This site on a 4Fe-4S ferredoxin from Bacillota poses a mixed chemical problem: an exposed tryptophan and other hydrophobic side chains sit among arginines and glutamates. An antibody must cover the greasy surface without burying charges that have no partner.

Target sequence: MLPERREIDLAEKKRFQPVVKKEWCKACGVCIEFCPKKIFATDTMEKPVVQMSEECTGCEMCRWRCPGLAITVVERWENR

Starting antibody Fv: VH: QVQLQESGPGLVAPSQSLSITCTVSGFSLTDAPVNWVRQPPGKGLEWLGMIFFLGTTYYNSALKSRLSISKDNSKSQVFLKMNSLHTDDTARYYCARALRDSLDYWGQGTTLTVSS VL: DIVLTQSPASLSASVGETVTITCRASGNINNYLAWYQQKQGKSPQLLVYYASNLADGVPSRFSGSGSGTQYSLKINSLQPDDFGSYYCQHQYNPPFTFGGGTKLEIK

Backbone model:
Amino acid sequence: MLPERREIDLAEKKRFQPVVKKEWCKACGVCIEFCPKKIFATDTMEKPVVQMSEECTGCEMCRWRCPGLAITVVERWENR
Amino acid sequence: QVQLQESGPGLVAPSQSLSITCTVSGFSLTDAPVNWVRQPPGKGLEWLGMIFFLGTTYYNSALKSRLSISKDNSKSQVFLKMNSLHTDDTARYYCARALRDSLDYWGQGTTLTVSS
Amino acid sequence: DIVLTQSPASLSASVGETVTITCRASGNINNYLAWYQQKQGKSPQLLVYYASNLADGVPSRFSGSGSGTQYSLKINSLQPDDFGSYYCQHQYNPPFTFGGGTKLEIK
């Protein structure tokens, strides 16, 4: 069985996407305060909205500190 | 049952590199960050750094140029590496799980002696 | 970096006394402060998180309080088993620095 070969080196960029389950969110603002890339804005209920997911580094500070367990961060891959 | 256990070389010469492994059980490394903390003999606790769920790291500002933290989720192992060792790096090295804005479970620690 | 100044550095007290250990932060840490107990030759153990919440299994004679930059750990009715060292640590923004420690000796 021959190994797979790549004729063209396609640059894959690992992306991270925060996902907010608003029904569990306590509207405490912790994720907004602690995001080092400031990717969250607020909606009219003061809950987080992801605005610049391309800036997310996958640090998961938001997940770690969320009192409602309302935030997860998923890995994604996309070609440049 | 959550457990963390450190293993390391024990004795290392100055200018060499340190590698310590933290093996965890009772939780997945994808579910909690892990921190590294050291304690020189007779001294207080010094935070070294941490690794988050997906691999983002933070380091002690004074030691940042010499530290590297990594992990292997499938082996339930976290690694601390430190270059250019000095005798002042002699300490007990701990790994600890970070949850609820605290270090809730600690390993027993492993002693590193840096001596000629 | 936030510096934690812990006082006193050491103290002696008798069984049954009440003692208080303080931790002052160089900047506001918004209650992201933990307290640890370390007995001689052992690993640290969590006592208090988020300034005032007792960790599981910690006796109610321990209590944490404070806000902003000023925090305290109080031990009511001191027991022989409380002998050891106590550390505060903030968990606000990295680096998550420790206080210098307090050595508690039981007479």
């Amino acid at each position: 069985m021959l190994p797979e070969r790549r004729e063209i080196d396609l640059a894959e960029k690992k992306r991270f996407q925060p996902v907010v389950k608003k029904e569990w969110c306590k509207a405490c603002g912790v994720c907004i305060e602690f995001c080092p890339k400031k990717i969250f804005a607020t909606d009219t209920m003061e809950k987080p909205v992801v605005q610049m997911s391309e800036e997310c580094t996958g640090c998961e500070m938001c997940r770690w500190r969320c009192p409602g367990l309302a935030i997860t961060v998923v890995e994604r891959w996309e070609n440049r | 049952q959550v457990q963390l256990q450190e293993s390391g070389p024990g004795l290392v010469a100055p200018s060499q590199s340190l590698s310590i492994t933290c093996t965890v059980s009772g939780f997945s490394l994808t579910d909690a960050p892990v921190n590294w903390v050291r304690q020189p003999p007779g001294k207080g606790l010094e935070w070294l750094g941490m690794i988050f769920f997906l691999g983002t790291t933070y380091y002690n500002s004074a030691l940042k140029s010499r530290l590297s933290i990594s992990k292997d989720n499938s082996k339930s192992q976290v690694f601390l590496k430190m270059n250019s060792l000095h005798t002042d790096d002699t300490a007990r090295y701990y790994c600890a799980r970070a949850l609820r804005d605290s270090l809730d479970y600690w390993g027993q620690g492993t002693t590193l002696t840096v001596s000629s | 970096d936030i510096v934690l100044t812990q006082s006193p550095a050491s103290l002696s007290a008798s069984v049954g006394e009440t003692v208080t250990i303080t931790c002052r932060a160089s900047g506001n840490i918004n209650n992201y402060l933990a307290w640890y107990q370390q007995k001689q030759g052992k690993s640290p153990q969590l006592l208090v998180y988020y300034a005032s919440n007792l960790a599981d299994g910690v006796p109610s004679r321990f209590s944490g309080s404070g806000s902003g930059t000023q925090y305290s750990l109080k031990i009511n009715s001191l027991q022989p088993d409380d002998f050891g060292s106590y550390y505060c640590q903030h968990q606000y923004n990295p680096p998550f620095t420790f206080g210098g420690g307090t050595k508690l000796e039981i007479k």

Every structure and binding effect here is computationally predicted, and none is measured. Numbering runs sequentially along each chain. Antibody residues are marked heavy-chain or light-chain; all others belong to the target.

## Candidate 1

Two CDR-H2 edits come together: heavy-chain methionine 50 to valine and leucine 54 to asparagine. The methionine grazes Trp64, while the leucine lies against Phe16, Glu60 and Glu75. The prediction: a far worse binder. No reliable pose emerges. Lost hydrophobic bulk is a plausible cause, but neither edit can be singled out.

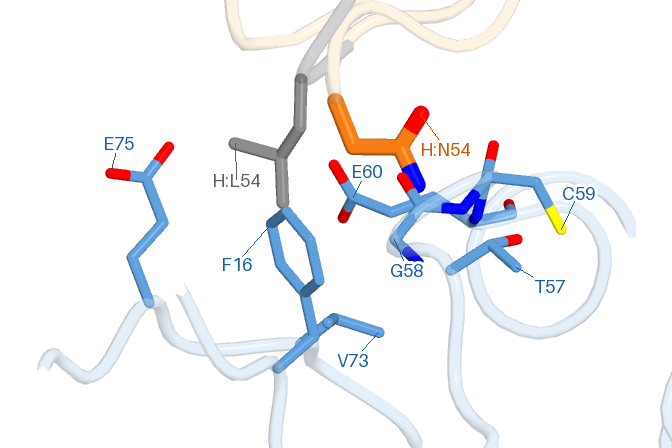
Heavy-chain leucine 54 (gray) to asparagine (orange), overlaid on the earlier pose near target Phe16 and Glu60 (blue). Dashes in these pictures mark polar contacts in a single prediction; the text counts only contacts that most of the models share.

## Candidate 2

Heavy-chain alanine 98 to phenylalanine changes a CDR-H3 contact with Trp64. Light-chain tyrosine 92 to phenylalanine changes a CDR-L3 residue that touches Phe34 and hydrogen-bonds to Glu33. Through these edits, predicted affinity falls. The pose is uncertain, though a ring may not fit where alanine sat.

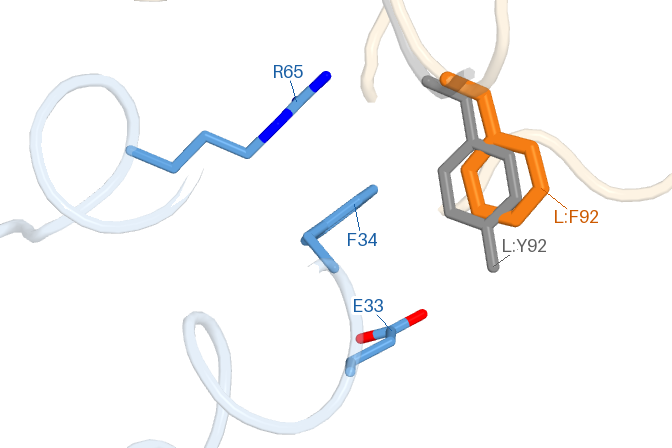
Light-chain tyrosine 92 to phenylalanine, overlaid on the earlier pose near Glu33 and Phe34.

## Candidate 3

Let's talk about heavy-chain leucine 54 to histidine, which alters the contact with Phe16, Glu60 and Glu75. It is predicted to hurt binding. Without a dependable structure, we can only suppose that the flat, polar ring fits this patch less well.

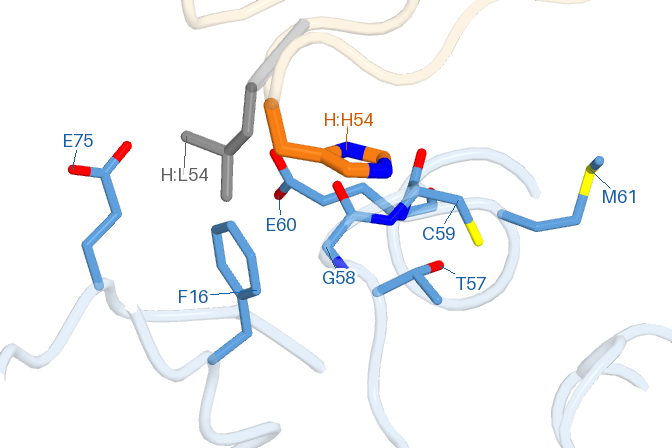
Heavy-chain leucine 54 to histidine, overlaid on the earlier pose near Phe16 and Glu75.

## Candidate 4

Light-chain tyrosine 32 to phenylalanine removes the hydroxyl from a CDR-L1 ring resting on Phe34. The modelled interaction suffers. The hydroxyl apparently matters, perhaps for hydrogen bonding, but the pose is too uncertain to show why.

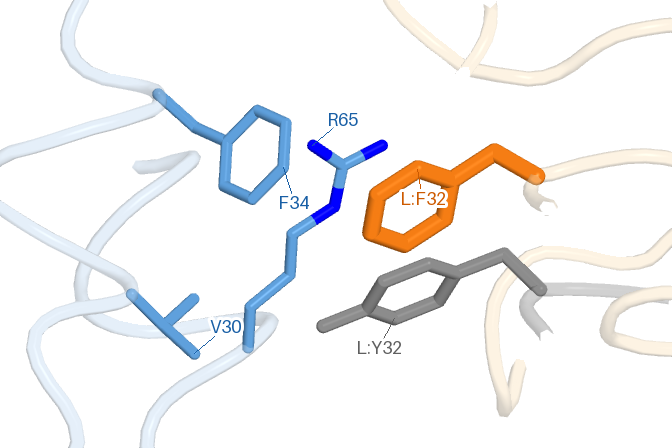
Light-chain tyrosine 32 to phenylalanine, near Phe34 and Arg65.

## Candidate 5

Heavy-chain leucine 54 to isoleucine, at the Phe16 patch, accompanies light-chain proline 94 to glutamate, at a contact with Met61. For this variant, binding probably stays about the same, so the starting design is kept.

Isoleucine retains Phe16 and Glu60 and trades Glu75 for Val73, while the new glutamate finds no steady partner. Hydrogen bonds gained in CDR-H2 may offset losses elsewhere, including the salt bridge from heavy-chain Asp31 to Arg63.

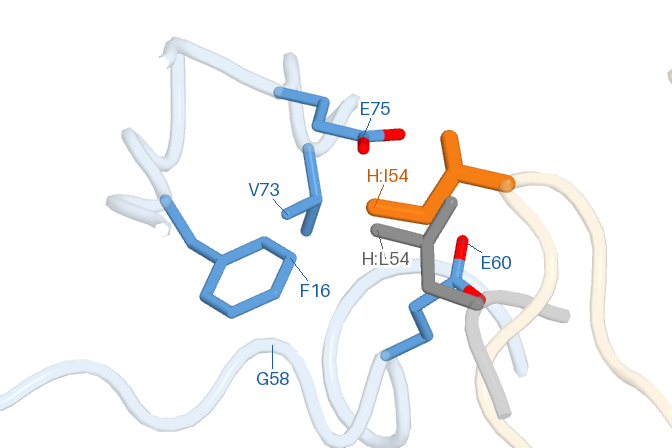
Heavy-chain leucine 54 to isoleucine, near Phe16, Glu60 and Val73.

## Candidate 6

Heavy-chain leucine 54 to arginine and alanine 98 to phenylalanine enlarge the residues touching Phe16 and Trp64, respectively. The verdict: probably a far worse binder. No trustworthy pose results. Both candidates with this phenylalanine have lost ground, which suggests crowding at Trp64 without isolating it.

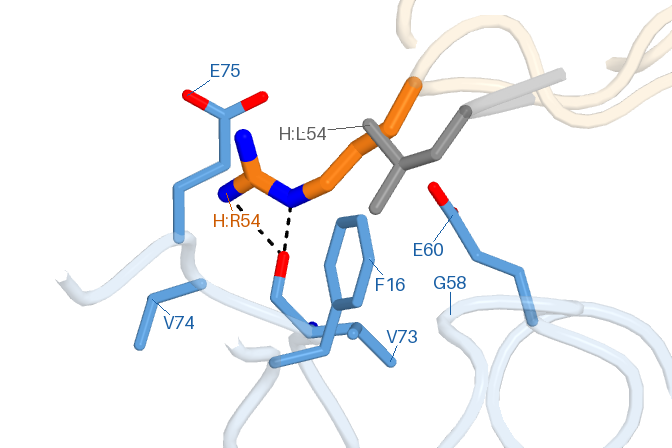
Heavy-chain leucine 54 to arginine, near Phe16, Glu60 and Glu75.

## Candidate 7

Heavy-chain phenylalanine 52 to methionine replaces a ring touching Cys59, Glu60, Met61 and Trp64. Light-chain tyrosine 92 to phenylalanine removes the hydroxyl that reaches Glu33. With these edits, predicted affinity rises, and both are carried forward.

The methionine touches only Glu60, and the new phenylalanine lies against Phe34 and Arg65. Heavy-chain Tyr58 and light-chain Tyr32 gain hydrogen bonds to the target backbone, although the Arg63 salt bridge disappears. The interface may be settling into a better fit, with credit belonging to the pair.

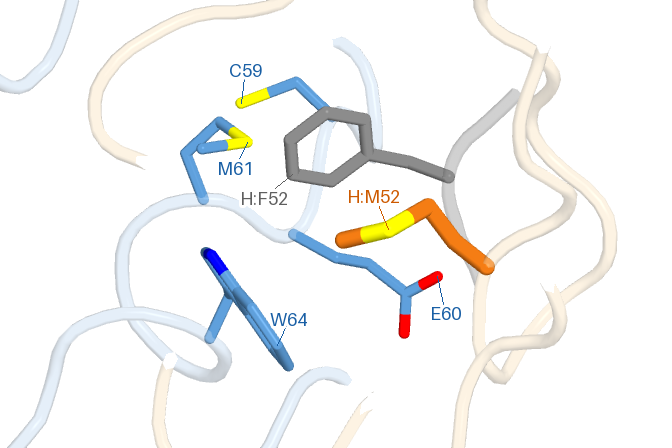
Heavy-chain phenylalanine 52 to methionine, near Glu60 and Trp64.

## Candidate 8

Consider heavy-chain methionine 52 to arginine with light-chain glutamine 91 to proline. The methionine touches Glu60; the glutamine meets Trp64 through packing and a backbone hydrogen bond. The pair is predicted to hurt binding badly. No pose is convincing, but proline could distort CDR-L3, and arginine could bury a charge.

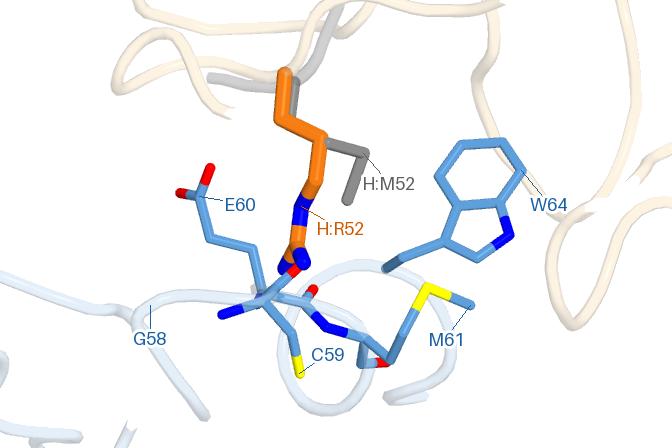
Heavy-chain methionine 52 to arginine, overlaid on the earlier pose near Glu60 and Trp64.

## Candidate 9

Heavy-chain alanine 98 to tryptophan puts the largest side chain where a methyl group meets Trp64. The computed interaction suffers greatly. New contacts cannot be assigned, but this lone edit strengthens the inference that the position has little spare room.

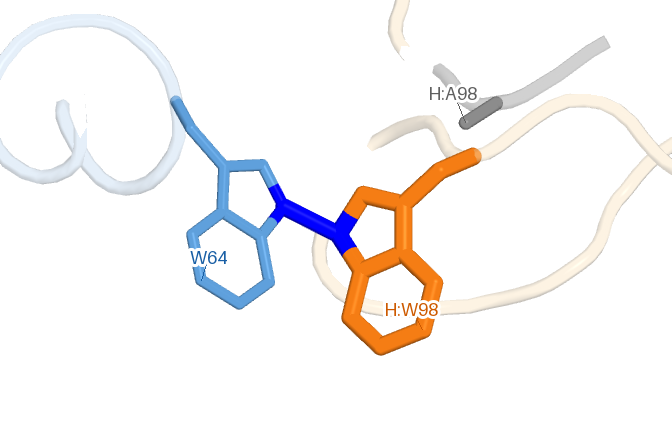
Heavy-chain alanine 98 to tryptophan, beside Trp64.

## Candidate 10

Heavy-chain threonine 56 to valine removes a CDR-H2 hydroxyl bonded to the Gly58 backbone. For this variant, binding probably deteriorates.

Valine rests on Cys59, and heavy-chain Tyr58 and light-chain Tyr32 lose their bonds to the target backbone, even as the Arg63 salt bridge returns. Because threonine and valine are similar in shape, the hydroxyl is the likely difference.

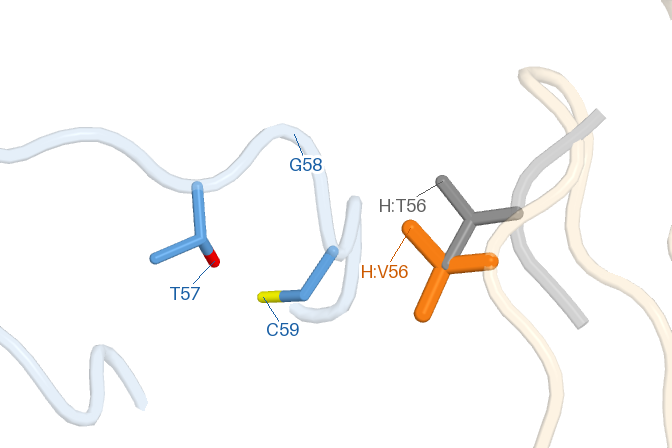
Heavy-chain threonine 56 to valine, near Gly58 and Cys59.

## Candidate 11

Heavy-chain aspartate 101 to methionine changes a CDR-H3 residue that originally paired with Arg65 but only brushes Trp64 in the best design so far. The prediction: a better binder, and the edit is kept. Methionine reaches Pro67, so hydrophobic contact may be worth more here than an underused charge.

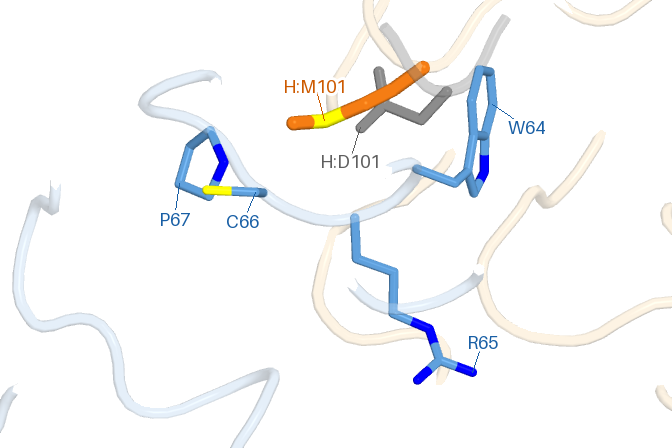
Heavy-chain aspartate 101 to methionine, near Arg65 and Pro67.

## Candidate 12

Heavy-chain phenylalanine 53 to tryptophan enlarges a CDR-H2 ring lying against Glu60 and Arg63. Through this edit, expected affinity rises, giving a new best design so far.

The larger ring also reaches Trp64, as heavy-chain Met50 and Met52 now do, and heavy-chain Thr56 gains a hydrogen bond to Glu60. Fuller enclosure of the target's tryptophan is a likely explanation.

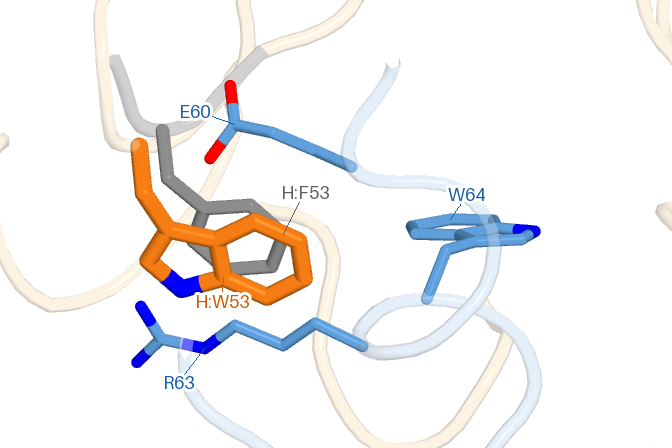
Heavy-chain phenylalanine 53 to tryptophan, near Glu60, Arg63 and Trp64.

## Candidate 13

Let's look at heavy-chain tryptophan 53 to glutamate with light-chain phenylalanine 92 to tyrosine. The former ring spans Glu60, Arg63 and Trp64, and the latter Phe34 and Arg65. The pair is predicted to hurt binding severely.

The glutamate forms a salt bridge with Arg63, but gives up Trp64 and sits near the like charge of Glu60. The tyrosine stops packing against Arg65. Repulsion and lost packing plausibly outweigh the new ion pair.

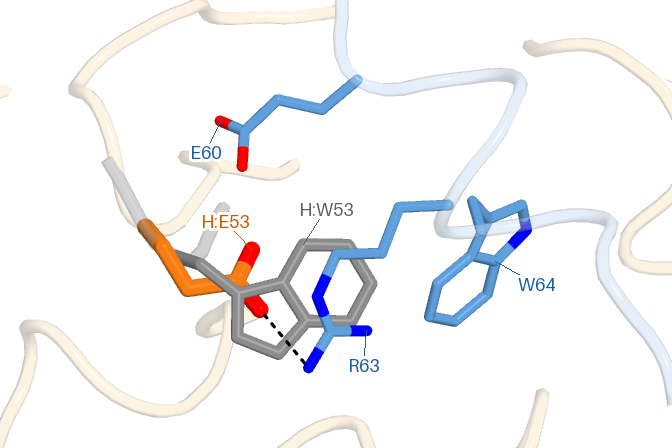
Heavy-chain tryptophan 53 to glutamate, near Glu60 and Arg63.

## Candidate 14

Heavy-chain methionine 52 to phenylalanine and tryptophan 53 to phenylalanine restore the starting residues at positions that both touch Glu60 and Trp64. The modelled interaction suffers. Heavy-chain Phe52 adds Met61, but heavy-chain positions 50 and 53 lose Trp64, again suggesting that enclosing it matters.

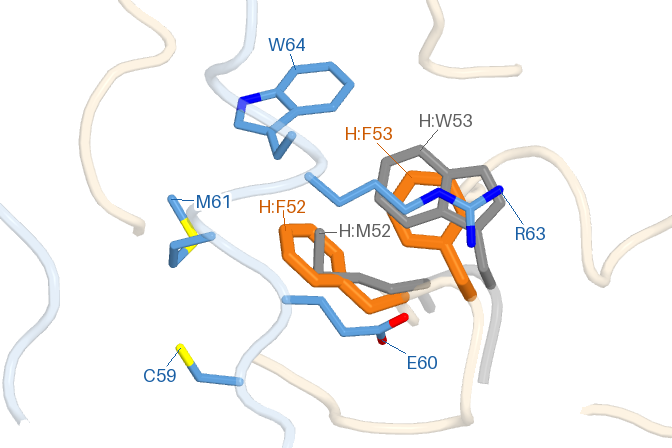
Heavy-chain methionine 52 and tryptophan 53, each to phenylalanine, near Met61 and Trp64.

## Candidate 15

Heavy-chain tryptophan 53 to phenylalanine shrinks the ring on Trp64, while heavy-chain leucine 54 to glycine deletes a side chain touching Phe16, Glu60, Val73 and Glu75. For this variant, binding probably weakens. Glycine keeps only the backbone hydrogen bond to Glu60, and the smaller ring misses Trp64. Either loss could contribute.

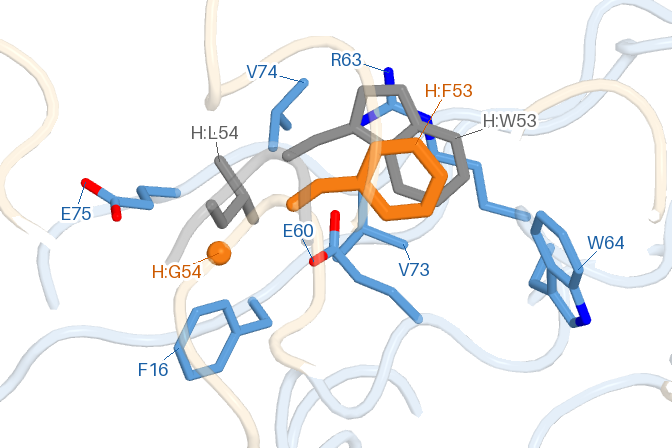
Heavy-chain leucine 54 to glycine and tryptophan 53 to phenylalanine, near Phe16 and Trp64.

## Candidate 16

Heavy-chain leucine 54 to arginine, at the Phe16 patch, comes with light-chain glutamine 91 to valine, at a Trp64 contact. The verdict: probably a neutral change, and neither edit is kept.

Valine preserves the glutamine's contacts. Arginine leaves Phe16 and Val73 but forms a salt bridge with Glu75, which may compensate for this and for reduced heavy-chain packing around Trp64.

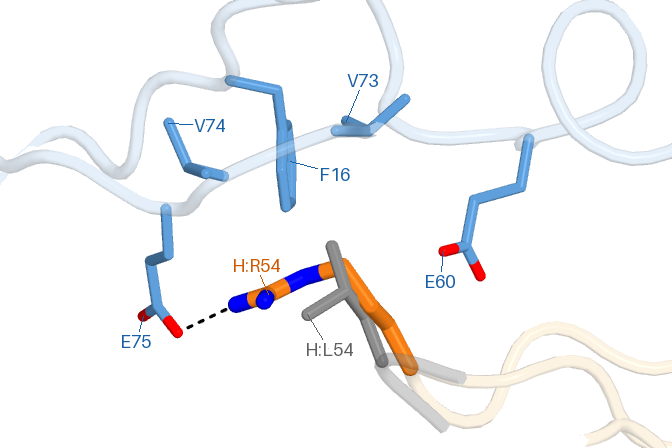
Heavy-chain leucine 54 to arginine, near Glu60, Val73 and Glu75.

## What the predictions favor

The best design overall carries heavy-chain Met52, Trp53 and Met101 with light-chain Phe92. It is predicted to bind far better than the start, with moderate confidence in the modelled interface.

Final sequence: VH: QVQLQESGPGLVAPSQSLSITCTVSGFSLTDAPVNWVRQPPGKGLEWLGMIMWLGTTYYNSALKSRLSISKDNSKSQVFLKMNSLHTDDTARYYCARALRMSLDYWGQGTTLTVSS VL: DIVLTQSPASLSASVGETVTITCRASGNINNYLAWYQQKQGKSPQLLVYYASNLADGVPSRFSGSGSGTQYSLKINSLQPDDFGSYYCQHQFNPPFTFGGGTKLEIK

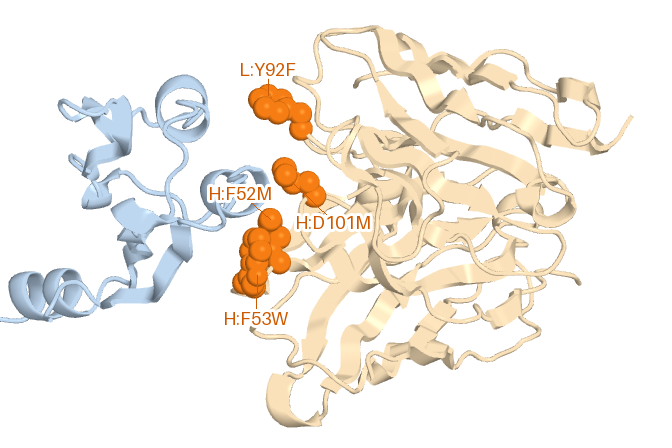
The final complex, with the target pale blue, the antibody pale orange and the changed side chains as orange spheres.

The predictions favor a hydrophobic enclosure for target Trp64, including a large aromatic at heavy-chain 53, a small residue at heavy-chain 98, and the unedited heavy-chain Pro33 and light-chain Phe96. Heavy-chain Met52 and light-chain Phe92 are favored as a pair, and methionine suits heavy-chain 101, where it ends up against Arg65. Heavy-chain 54 does well with leucine; isoleucine and arginine appear tolerable alongside certain other edits. The hydroxyls of heavy-chain Thr56 and light-chain Tyr32, which bond to the target backbone, are worth keeping.

The predictions discourage bulky rings at heavy-chain 98 and histidine at heavy-chain 54. With less certainty, because the edits came in pairs, they also discourage arginine at heavy-chain 52, glutamate at heavy-chain 53, glycine or asparagine at heavy-chain 54, and proline at light-chain 91.